Biochemist: One lysine on the target lies against both a phenylalanine and an aspartate of our 66-residue starting minibinder. The target is a Campylobacter beta-lactamase, possibly just one domain of it.

Target: MRKILLCLIVAASALLAAQTRSSNEMATAPASTPTNLTNKQFEDALAMYRVSDFSEAARLFNLACEGGHARACYDLGAMIASGKVAAKQPGTAAKFYERACKMGDKLGCYALAYACQTGAGIAKDEARAYELYKNSCELGLAKGCNEAGFMSERGMGVNADVKAAVKFYEKACKMVLEVGCENAKILKR

Starting binder: MSRLNRRLAKLGERRGIVIEESYTAEEIVRLIRRFVGQDADATPVSREIAMEMLEEEIEEIYEAEE

The predicted pose of the binder on its target:
């Protein structure tokens, strides 16, 4: 009896997973509509921010973030960290930065890295900060490359490596970040 | 480097800016402000907030000098 019940549970779970996969495939075209809604919610949040309606801006950013808009998660986190919504809540902000980073937002990864580096709302962890800056760099953020270079140069969260630092700074420089060019120049002297 | 310059240099270093000993406090602050204010990847929201946070950090350093 117990083995038969276990088999039925496994089969039902497999069937549910198949139906969920099929339902997601069928909803792909309707899901573009929720994506359009979340993009509009993001744009409306920016409009509310511009007129200093910060509570409405935060509400709309949160809706867009819940709908999968990675940049909205980042902007909401920045508002929470800076006290635009209520008292500054760096721990809550770090959670939104982490969500944005997991969704592939390069600014979310950068902001989470900074929070880890400084211990703002999350345990100070320079090794994690270095990996997050590298991730933001790989996502195409020039200042993420520059921070990874700086941490490599100074041995922060990673063994000091001048050659790695120069490569990171030069990558930031090629991405038209002037500071990256200057850092590489200084270090090569 | 003066105590003021060392504290300002630390703000720059947190942002990956290498600060040379010859830089004045004005040069350090100008460099950091340019780095934050000219962030091509920032949104209007994140640029404004990053500038506000920077100015708070600068103000705190100058107040601590008094």
């Amino acid at each position: 009896m117990r083995k038969i019940l276990l088999c039925l549970i496994v089969a039902a779970s497999a069937l549910l997973a198949a139906q969920t996969r099929s339902s997601n495939e069928m909803a792909t075209a309707p899901a573009s509509t929720p994506t359009n809604l979340t993009n509009k919610q993001f744009e409306d949040a920016l409009a509310m921010y511009r007129v200093s309606d910060f509570s409405e801006a935060a509400r709309l950013f949160n809706l867009a973030c819940e709908g999968g808009h990675a940049r909205a998660c980042y902007d909401l986190g920045a508002m929470i960290a800076s006290g635009k919504v209520a008292a500054k809540q760096p721990g809550t902000a770090a959670k939104f930065y982490e969500r944005a980073c997991k969704m592939g937002d390069k600014l979310g990864c950068y902001a989470l890295a900074y929070a880890c580096q400084t211990g703002a709302g999350i345990a100070k962890d320079e090794a994690r900060a270095y990996e997050l800056y590298k991730n933001s760099c790989e996502l195409g953020l020039a200042k993420g490359c520059n921070e990874a270079g700086f941490m490599s140069e100074r041995g922060m969260g990673v063994n000091a490596d001048v050659k790695a630092a120069v490569k990171f700074y030069e990558k930031a420089c090629k991405m038209v970040l002037e500071v990256g060019c200057e850092n590489a120049k200084i270090l090569k002297r | 480097m003066s105590r003021l310059n060392r504290r300002l240099a630390k703000l720059g270093e947190r942002r990956g800016i290498v600060i040379e000993e010859s830089y004045t406090a004005e040069e350090i602050v100008r460099l950091i402000r340019r780095f934050v204010g000219q962030d091509a990847d920032a949104t209007p929201v994140s640029r404004e907030i990053a500038m506000e946070m920077l100015e708070e950090e600068i103000e705190e350093i100058y107040e601590a000098e008094e």

Structural biologist: That lysine is K143. All structures and binding effects here are model predictions, so experiments might show something different. Each round is compared with the baseline, the best design so far.

Biochemist: What does the binder mutation V18E do?

Structural biologist: It is predicted to impair binding. V18, in the loop after the first helix, rests against target F150, N183 and I186 and makes a backbone hydrogen bond to N183. Glutamate keeps none of this, and binder E20 loses target I186 and R189. A carboxylate probably suits this largely nonpolar patch poorly.

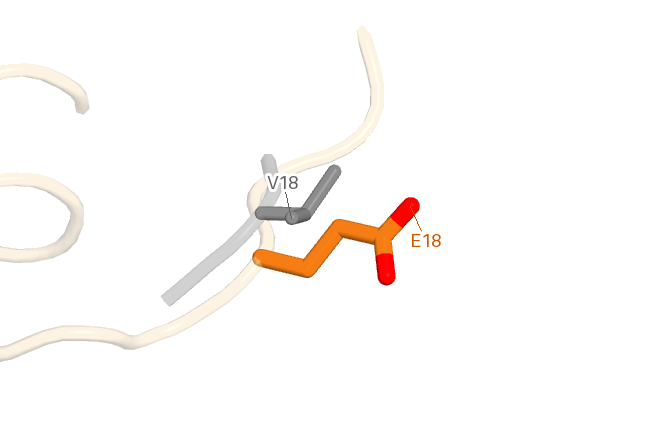
V18E, with the old binder laid onto the new pose; close-ups show old side chains in gray, new ones in orange and any target residues in blue. Only one of the repeated predictions is pictured each time, with dashes for its possible hydrogen bonds; the discussion ignores those that don't recur across predictions.

Biochemist: And R14Q?

Structural biologist: Predicted binding is about the same, so the baseline stays. Arginine and glutamine at this first-helix position both merely graze target Y114, Q117 and E147, suggesting that the charge contributes little.

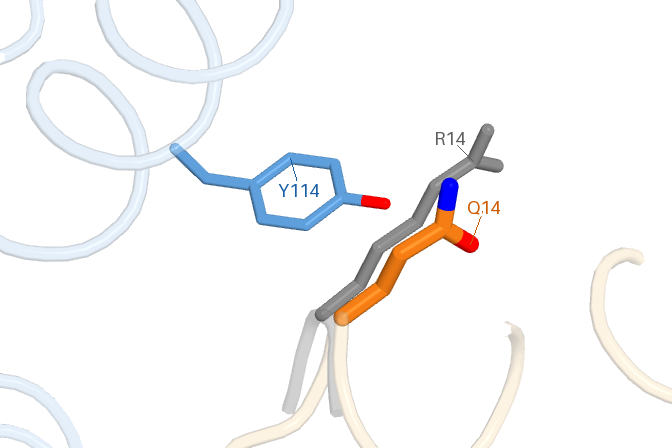
R14Q beside target Y114.

Biochemist: What about G16S/R34K/D39S?

Structural biologist: That is predicted to destabilize the complex greatly, and the binder cannot be placed reliably. In the baseline, the G16 backbone hydrogen-bonds to target N146, E147 and N183, while R34 and D39 form salt bridges with target E178 and K143, respectively. Any of the mutations could be responsible.

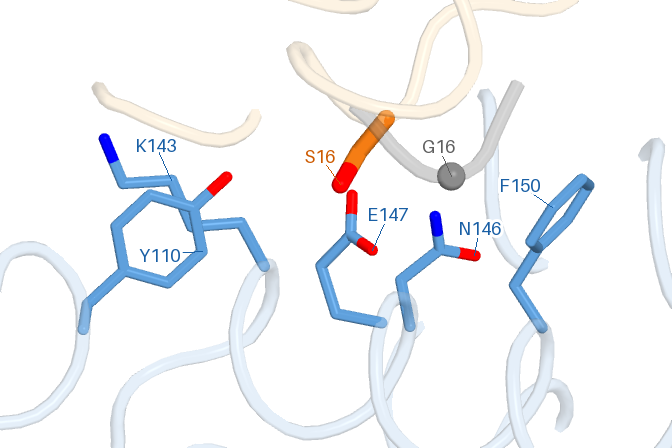
G16S laid onto the earlier pose, near target N146, E147 and F150.

Biochemist: How does R14E/F35H/A40E fare?

Structural biologist: It underperforms badly in silico, with no dependable binding arrangement. F35, on the second helix, normally lies against target K143, L177 and V179, whereas R14 is peripheral and A40 has no lasting contact. A polar histidine may fit that hydrophobic surface poorly, but the added negative charges could also matter.

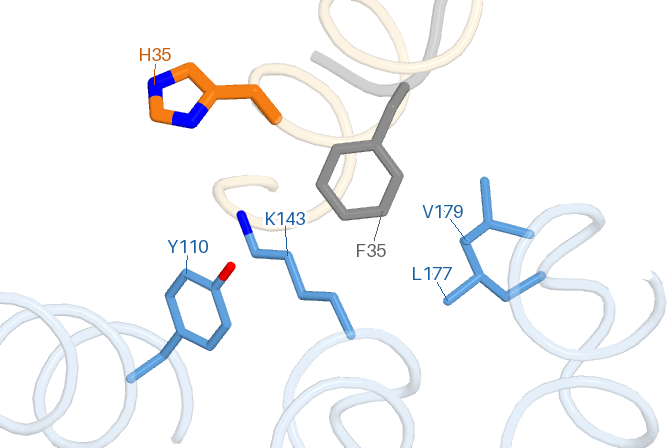
F35H laid onto the earlier pose, near target K143, L177 and V179.

Biochemist: What happens with R14Q/Q38F/A40E?

Structural biologist: This is predicted to improve binding and becomes the baseline. Loop positions 38 and 40, previously unengaged, now reach the target. F38 lies against target K143, V176 and L177. E40 nestles against target L141, A142 and K143, hydrogen-bonding to the backbone of the latter two. The binder backbone at F35, V36 and F38 also hydrogen-bonds to K143, an arrangement well suited to a lysine's ammonium group.

Meanwhile, binder D39 gives up its salt bridge, and D41 trades contact with target L141 for a backbone hydrogen bond to target R71. Since R14Q alone is neutral, the loop mutations are the likelier cause, though neither is isolated.

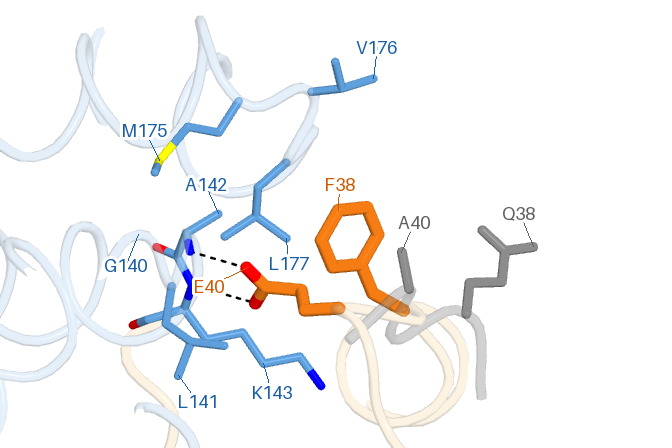
A40E and Q38F with target L141, A142, K143, V176 and L177.

Biochemist: From there, what does Q14R/I32L/F38Q do?

Structural biologist: It is computed to be roughly neutral and is not kept. Position 38 disengages, binder F35 and V36 lose their hydrogen bonds to target K143, and binder D39 regains its salt bridge there. Position 14 stays peripheral, and neither residue at 32 has a steady target contact. The restored bridge or the leucine may offset the losses.

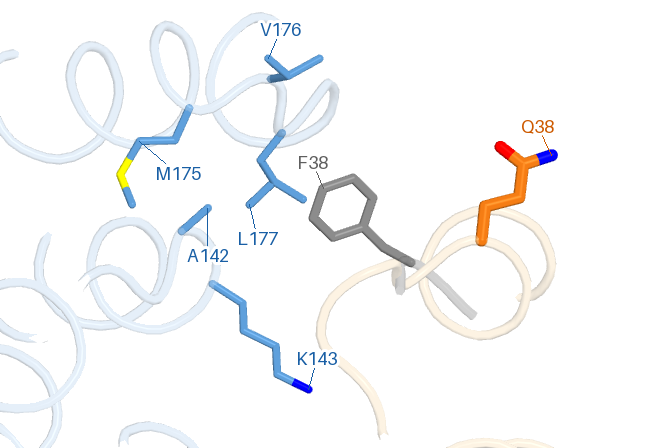
F38Q near target K143, V176 and L177.

Biochemist: And the mutation I49W?

Structural biologist: Predicted binding is much weaker. On the third helix, I49 fits against target Y49, A78, M79 and K84. Tryptophan instead meets target A78, A81 and S82, while binder T43, V45 and M53 lose contacts with target F42, L46 and S82. The indole seems too bulky to let the helix seat as before.

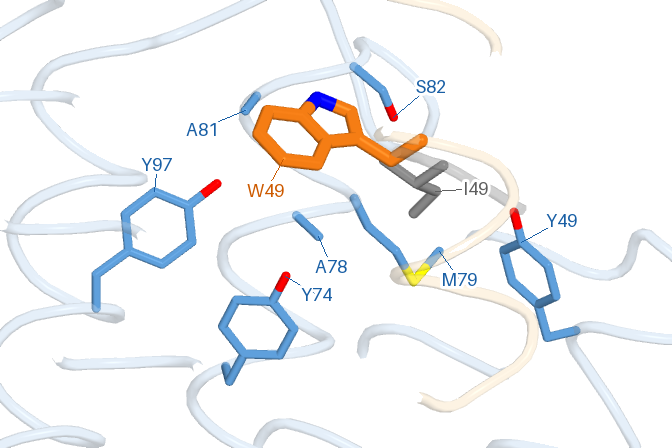
I49W among target Y49, A78, M79, A81 and S82.

Biochemist: What comes of E20D/E40I/D41M?

Structural biologist: The combination is computed to be highly unfavorable, leaving the binder's placement uncertain. It shortens the acid that pairs with target R189, removes the carboxylate that bonds to the target backbone at A142 and K143, and removes the charge that pairs with target K106. This round cannot separate those effects.

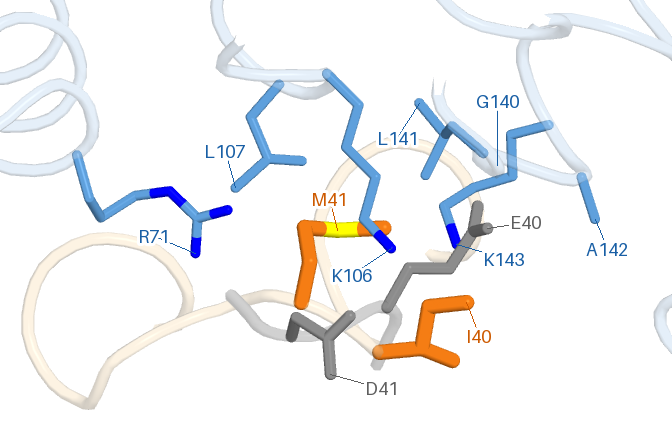
E40I and D41M with target R71, K106, L141, A142 and K143.

Biochemist: How about F38W?

Structural biologist: It is predicted to impair binding severely. Tryptophan keeps the phenylalanine's contacts and adds target A142, so the local contacts do not explain the result. Farther away, binder V18 loses its hold on target N183 and I186, which hints that the larger ring shifts the binder.

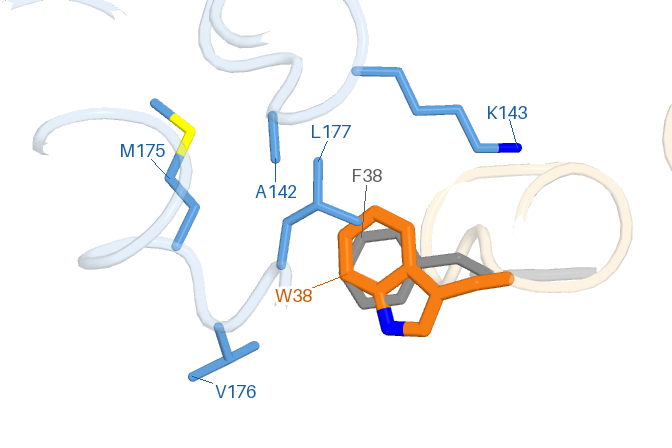
F38W beside target A142, K143, V176 and L177.

Biochemist: What does E56D change?

Structural biologist: Predicted binding hardly moves, and the baseline keeps E56. The shorter acid loses the third helix's salt bridge to target K88, and binder T43 and V45 lose contact with target F42 and L46. That bridge appears dispensable, as solvent-exposed ion pairs often are.

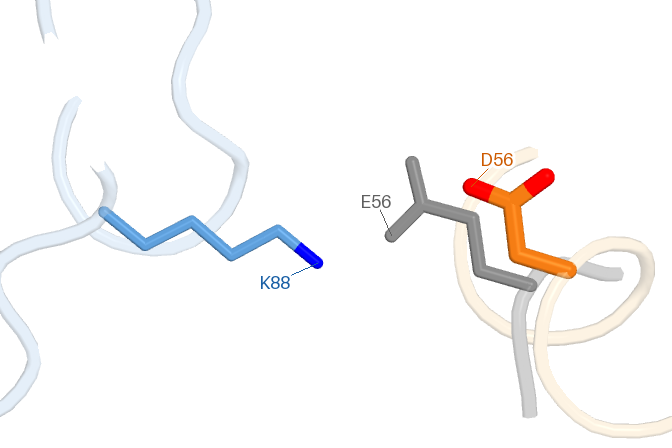
E56D near target K88.

Biochemist: And I17Y/E40P/S46A?

Structural biologist: It underperforms by a wide margin in silico, and no trustworthy complex emerges. In the baseline, I17 touches target V179 and S46 touches target Y74. Proline cannot reproduce the side-chain hydrogen bonds of binder E40 and may distort its loop, although the other mutations could share the blame.

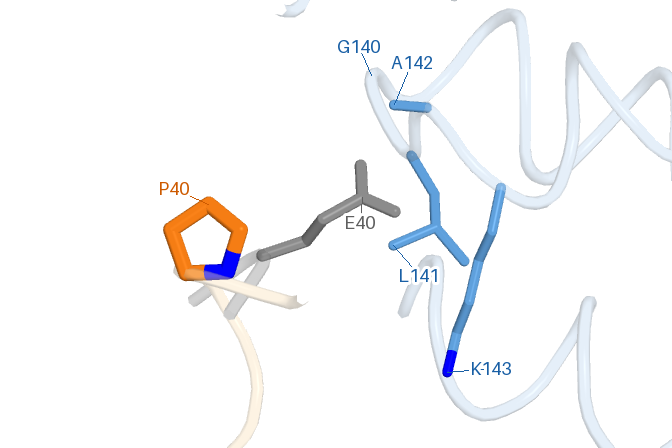
E40P beside target G140, L141, A142 and K143.

Biochemist: Where does R15Y/F35L/I49Y land?

Structural biologist: It is predicted to destabilize the complex substantially. Leucine at 35 keeps target L177 but loses K143 and V179. The binder's new tyrosine at 49 abandons the isoleucine's contacts for target A81 and S82, recalling the tryptophan. Position 15 stays marginal. Binder Q14 gains a hydrogen bond to target Y114, but binder E40 and T43 lose some packing. Poorer fit at both 35 and 49 is plausible.

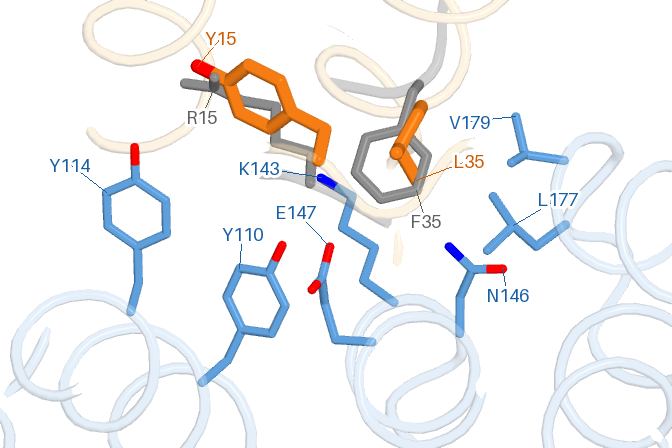
F35L and R15Y with target Y114, K143, E147, L177 and V179.

Biochemist: What about I32L alone?

Structural biologist: It is predicted to stabilize the complex and joins the baseline. Neither isoleucine nor leucine at this second-helix position steadily touches the target, so direct contacts offer no explanation. Elsewhere, binder S46 gains a hydrogen bond to target D75. Leucine might adjust how the binder's helices sit together, but that is an inference.

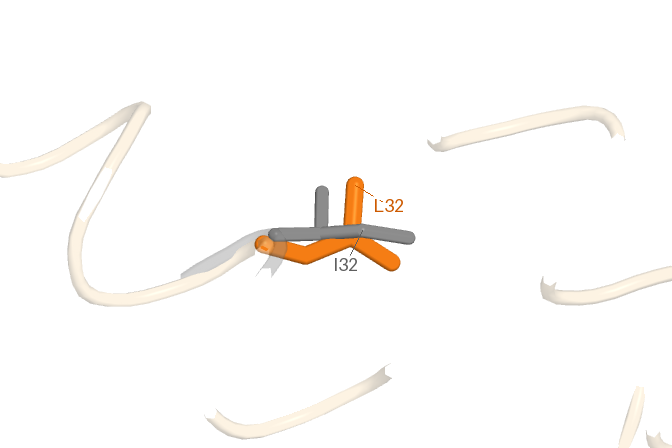
I32L, with no target residue close enough to be drawn.

Biochemist: How does E13Y/R15Y/G16I compare?

Structural biologist: Predicted binding is far weaker, with no reliable docking arrangement. Binder E13 ordinarily leans on target F150 and forms a salt bridge with target R154, which tyrosine cannot do. R15 only skims the surface. Isoleucine at 16 also adds a branched side chain where the backbone approaches the target closely, so lost charge and crowding are both candidates.

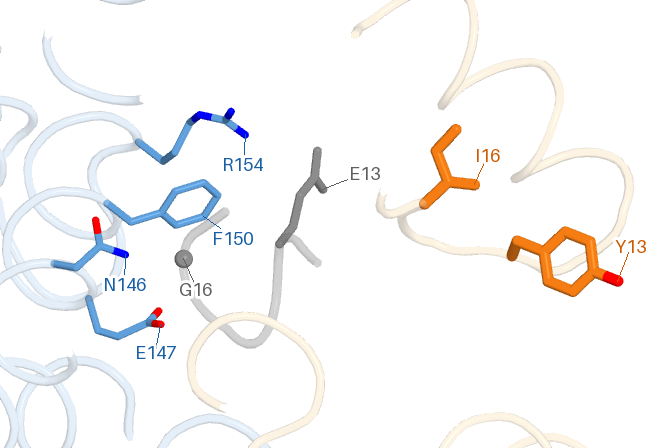
G16I and E13Y laid onto the earlier pose, with target N146, E147, F150 and R154.

Biochemist: And V18R/R34K/F38Q?

Structural biologist: That set is computed to be strongly unfavorable. R18 still touches target I186, hydrogen-bonds to N183 and gains a salt bridge with E153, but it sits near the target's positive R154. K34 loses the bridge to target E178, and Q38 disengages. Binder I17 and E20 lose their contacts too. New hydrogen bonds from binder Q14 and R15 to target Y114 apparently cannot compensate.

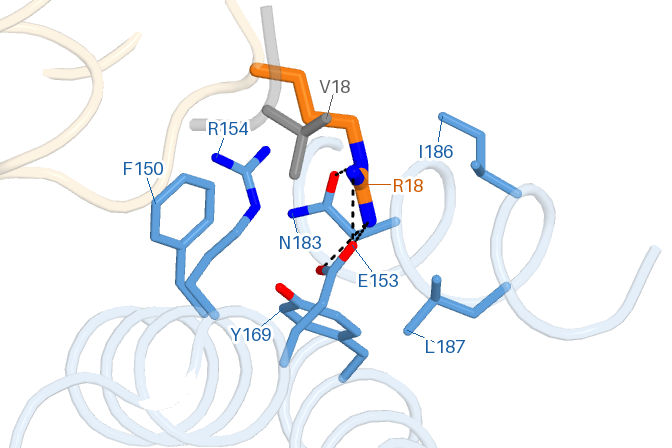
V18R among target F150, E153, R154, N183 and I186.

Biochemist: What does E20D do by itself?

Structural biologist: It is predicted to impair binding sharply. Glutamate in this loop lies along target I186 and reaches target R189, whereas aspartate, one methylene shorter, does neither. Binder V18 also loses I186 and its hydrogen bond to target N183, and binder V36 loses its bond to target K143. Reach seems to matter here, although the same shortening is tolerated at 56.

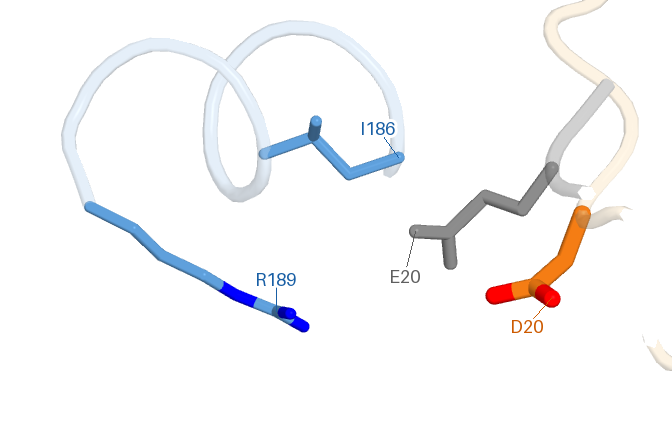
E20D beside target I186 and R189.

Biochemist: What happens with G16M/F38G/I49W?

Structural biologist: It underperforms heavily in silico, and the binder sits differently. M16 loses the glycine's hydrogen bonds and just brushes target I4. G38 only skims the region the phenylalanine occupies in the baseline, while W49 lies against target A78, Y110 and Y114. These contacts probably reflect the overall rearrangement, which cannot be assigned to one mutation.

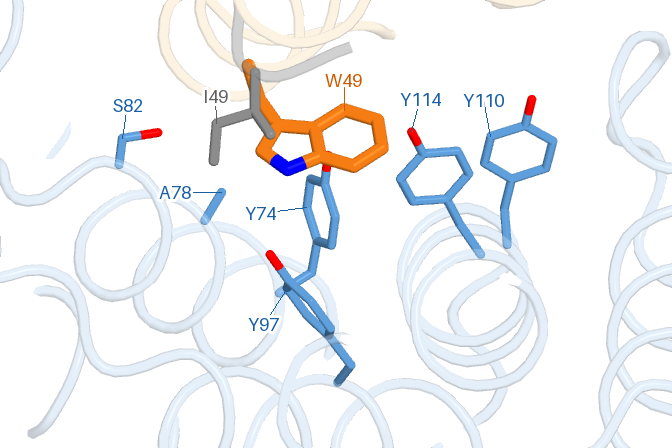
I49W, with the old binder laid onto the new pose, near target A78, Y110 and Y114.

Biochemist: And G16K?

Structural biologist: This mutation is predicted to destabilize the complex greatly, and no credible placement remains. Glycine's backbone bonds to target N146, E147 and N183 probably require an approach too close for a side chain, or a loop shape that glycine adopts most easily. That fits the rounds with serine, isoleucine and methionine, though only lysine appears alone.

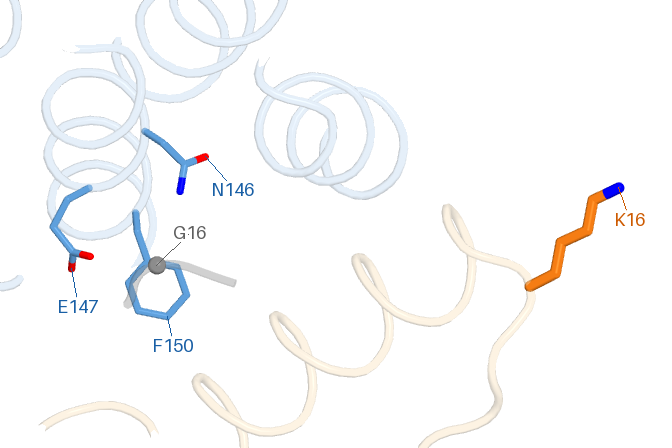
G16K laid onto the earlier pose, beside target N146, E147 and F150.

Biochemist: Which design is best overall?

Structural biologist: The one carrying R14Q/I32L/Q38F/A40E. Its predicted binding is much stronger than the starting binder's, and its interface is modelled with confidence.

Final binder: MSRLNRRLAKLGEQRGIVIEESYTAEEIVRLLRRFVGFDEDATPVSREIAMEMLEEEIEEIYEAEE

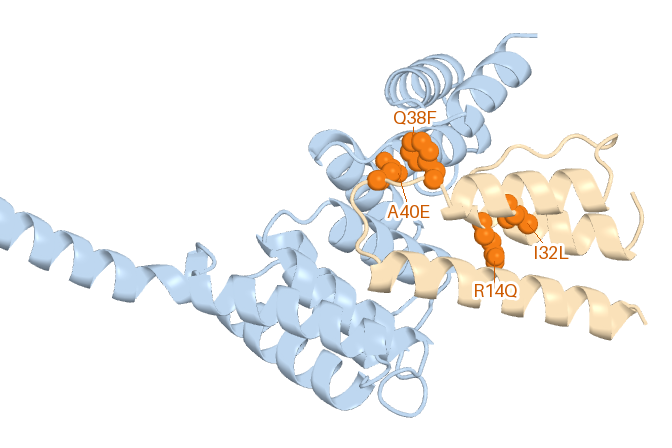
The final complex, with the target pale blue, the binder pale orange and side chains that differ from the start as orange spheres.

Biochemist: So what does this target want from a binder?

Structural biologist: The predictions favor a close-fitting first loop, with glycine at 16, a compact nonpolar valine at 18 against target F150 and I186, and a glutamate at 20 long enough to reach target R189. Around target K143, they favor backbone hydrogen bonds, phenylalanines at 35 and 38, and glutamate at 40. Those preferences rest mostly on combined mutations, and one combination loses F38 without apparent cost. Isoleucine at 49 suits target A78 and M79, while leucine at 32 seems to help indirectly.

Binder E13 and R34 retain salt bridges to target R154 and E178, though their separate value is unknown. Position 14 accepts arginine or glutamine, and 56 accepts either acid. The predictions argue against a side chain at 16, charge at 18, a shorter acid at 20, tryptophan at 38 and large aromatics at 49.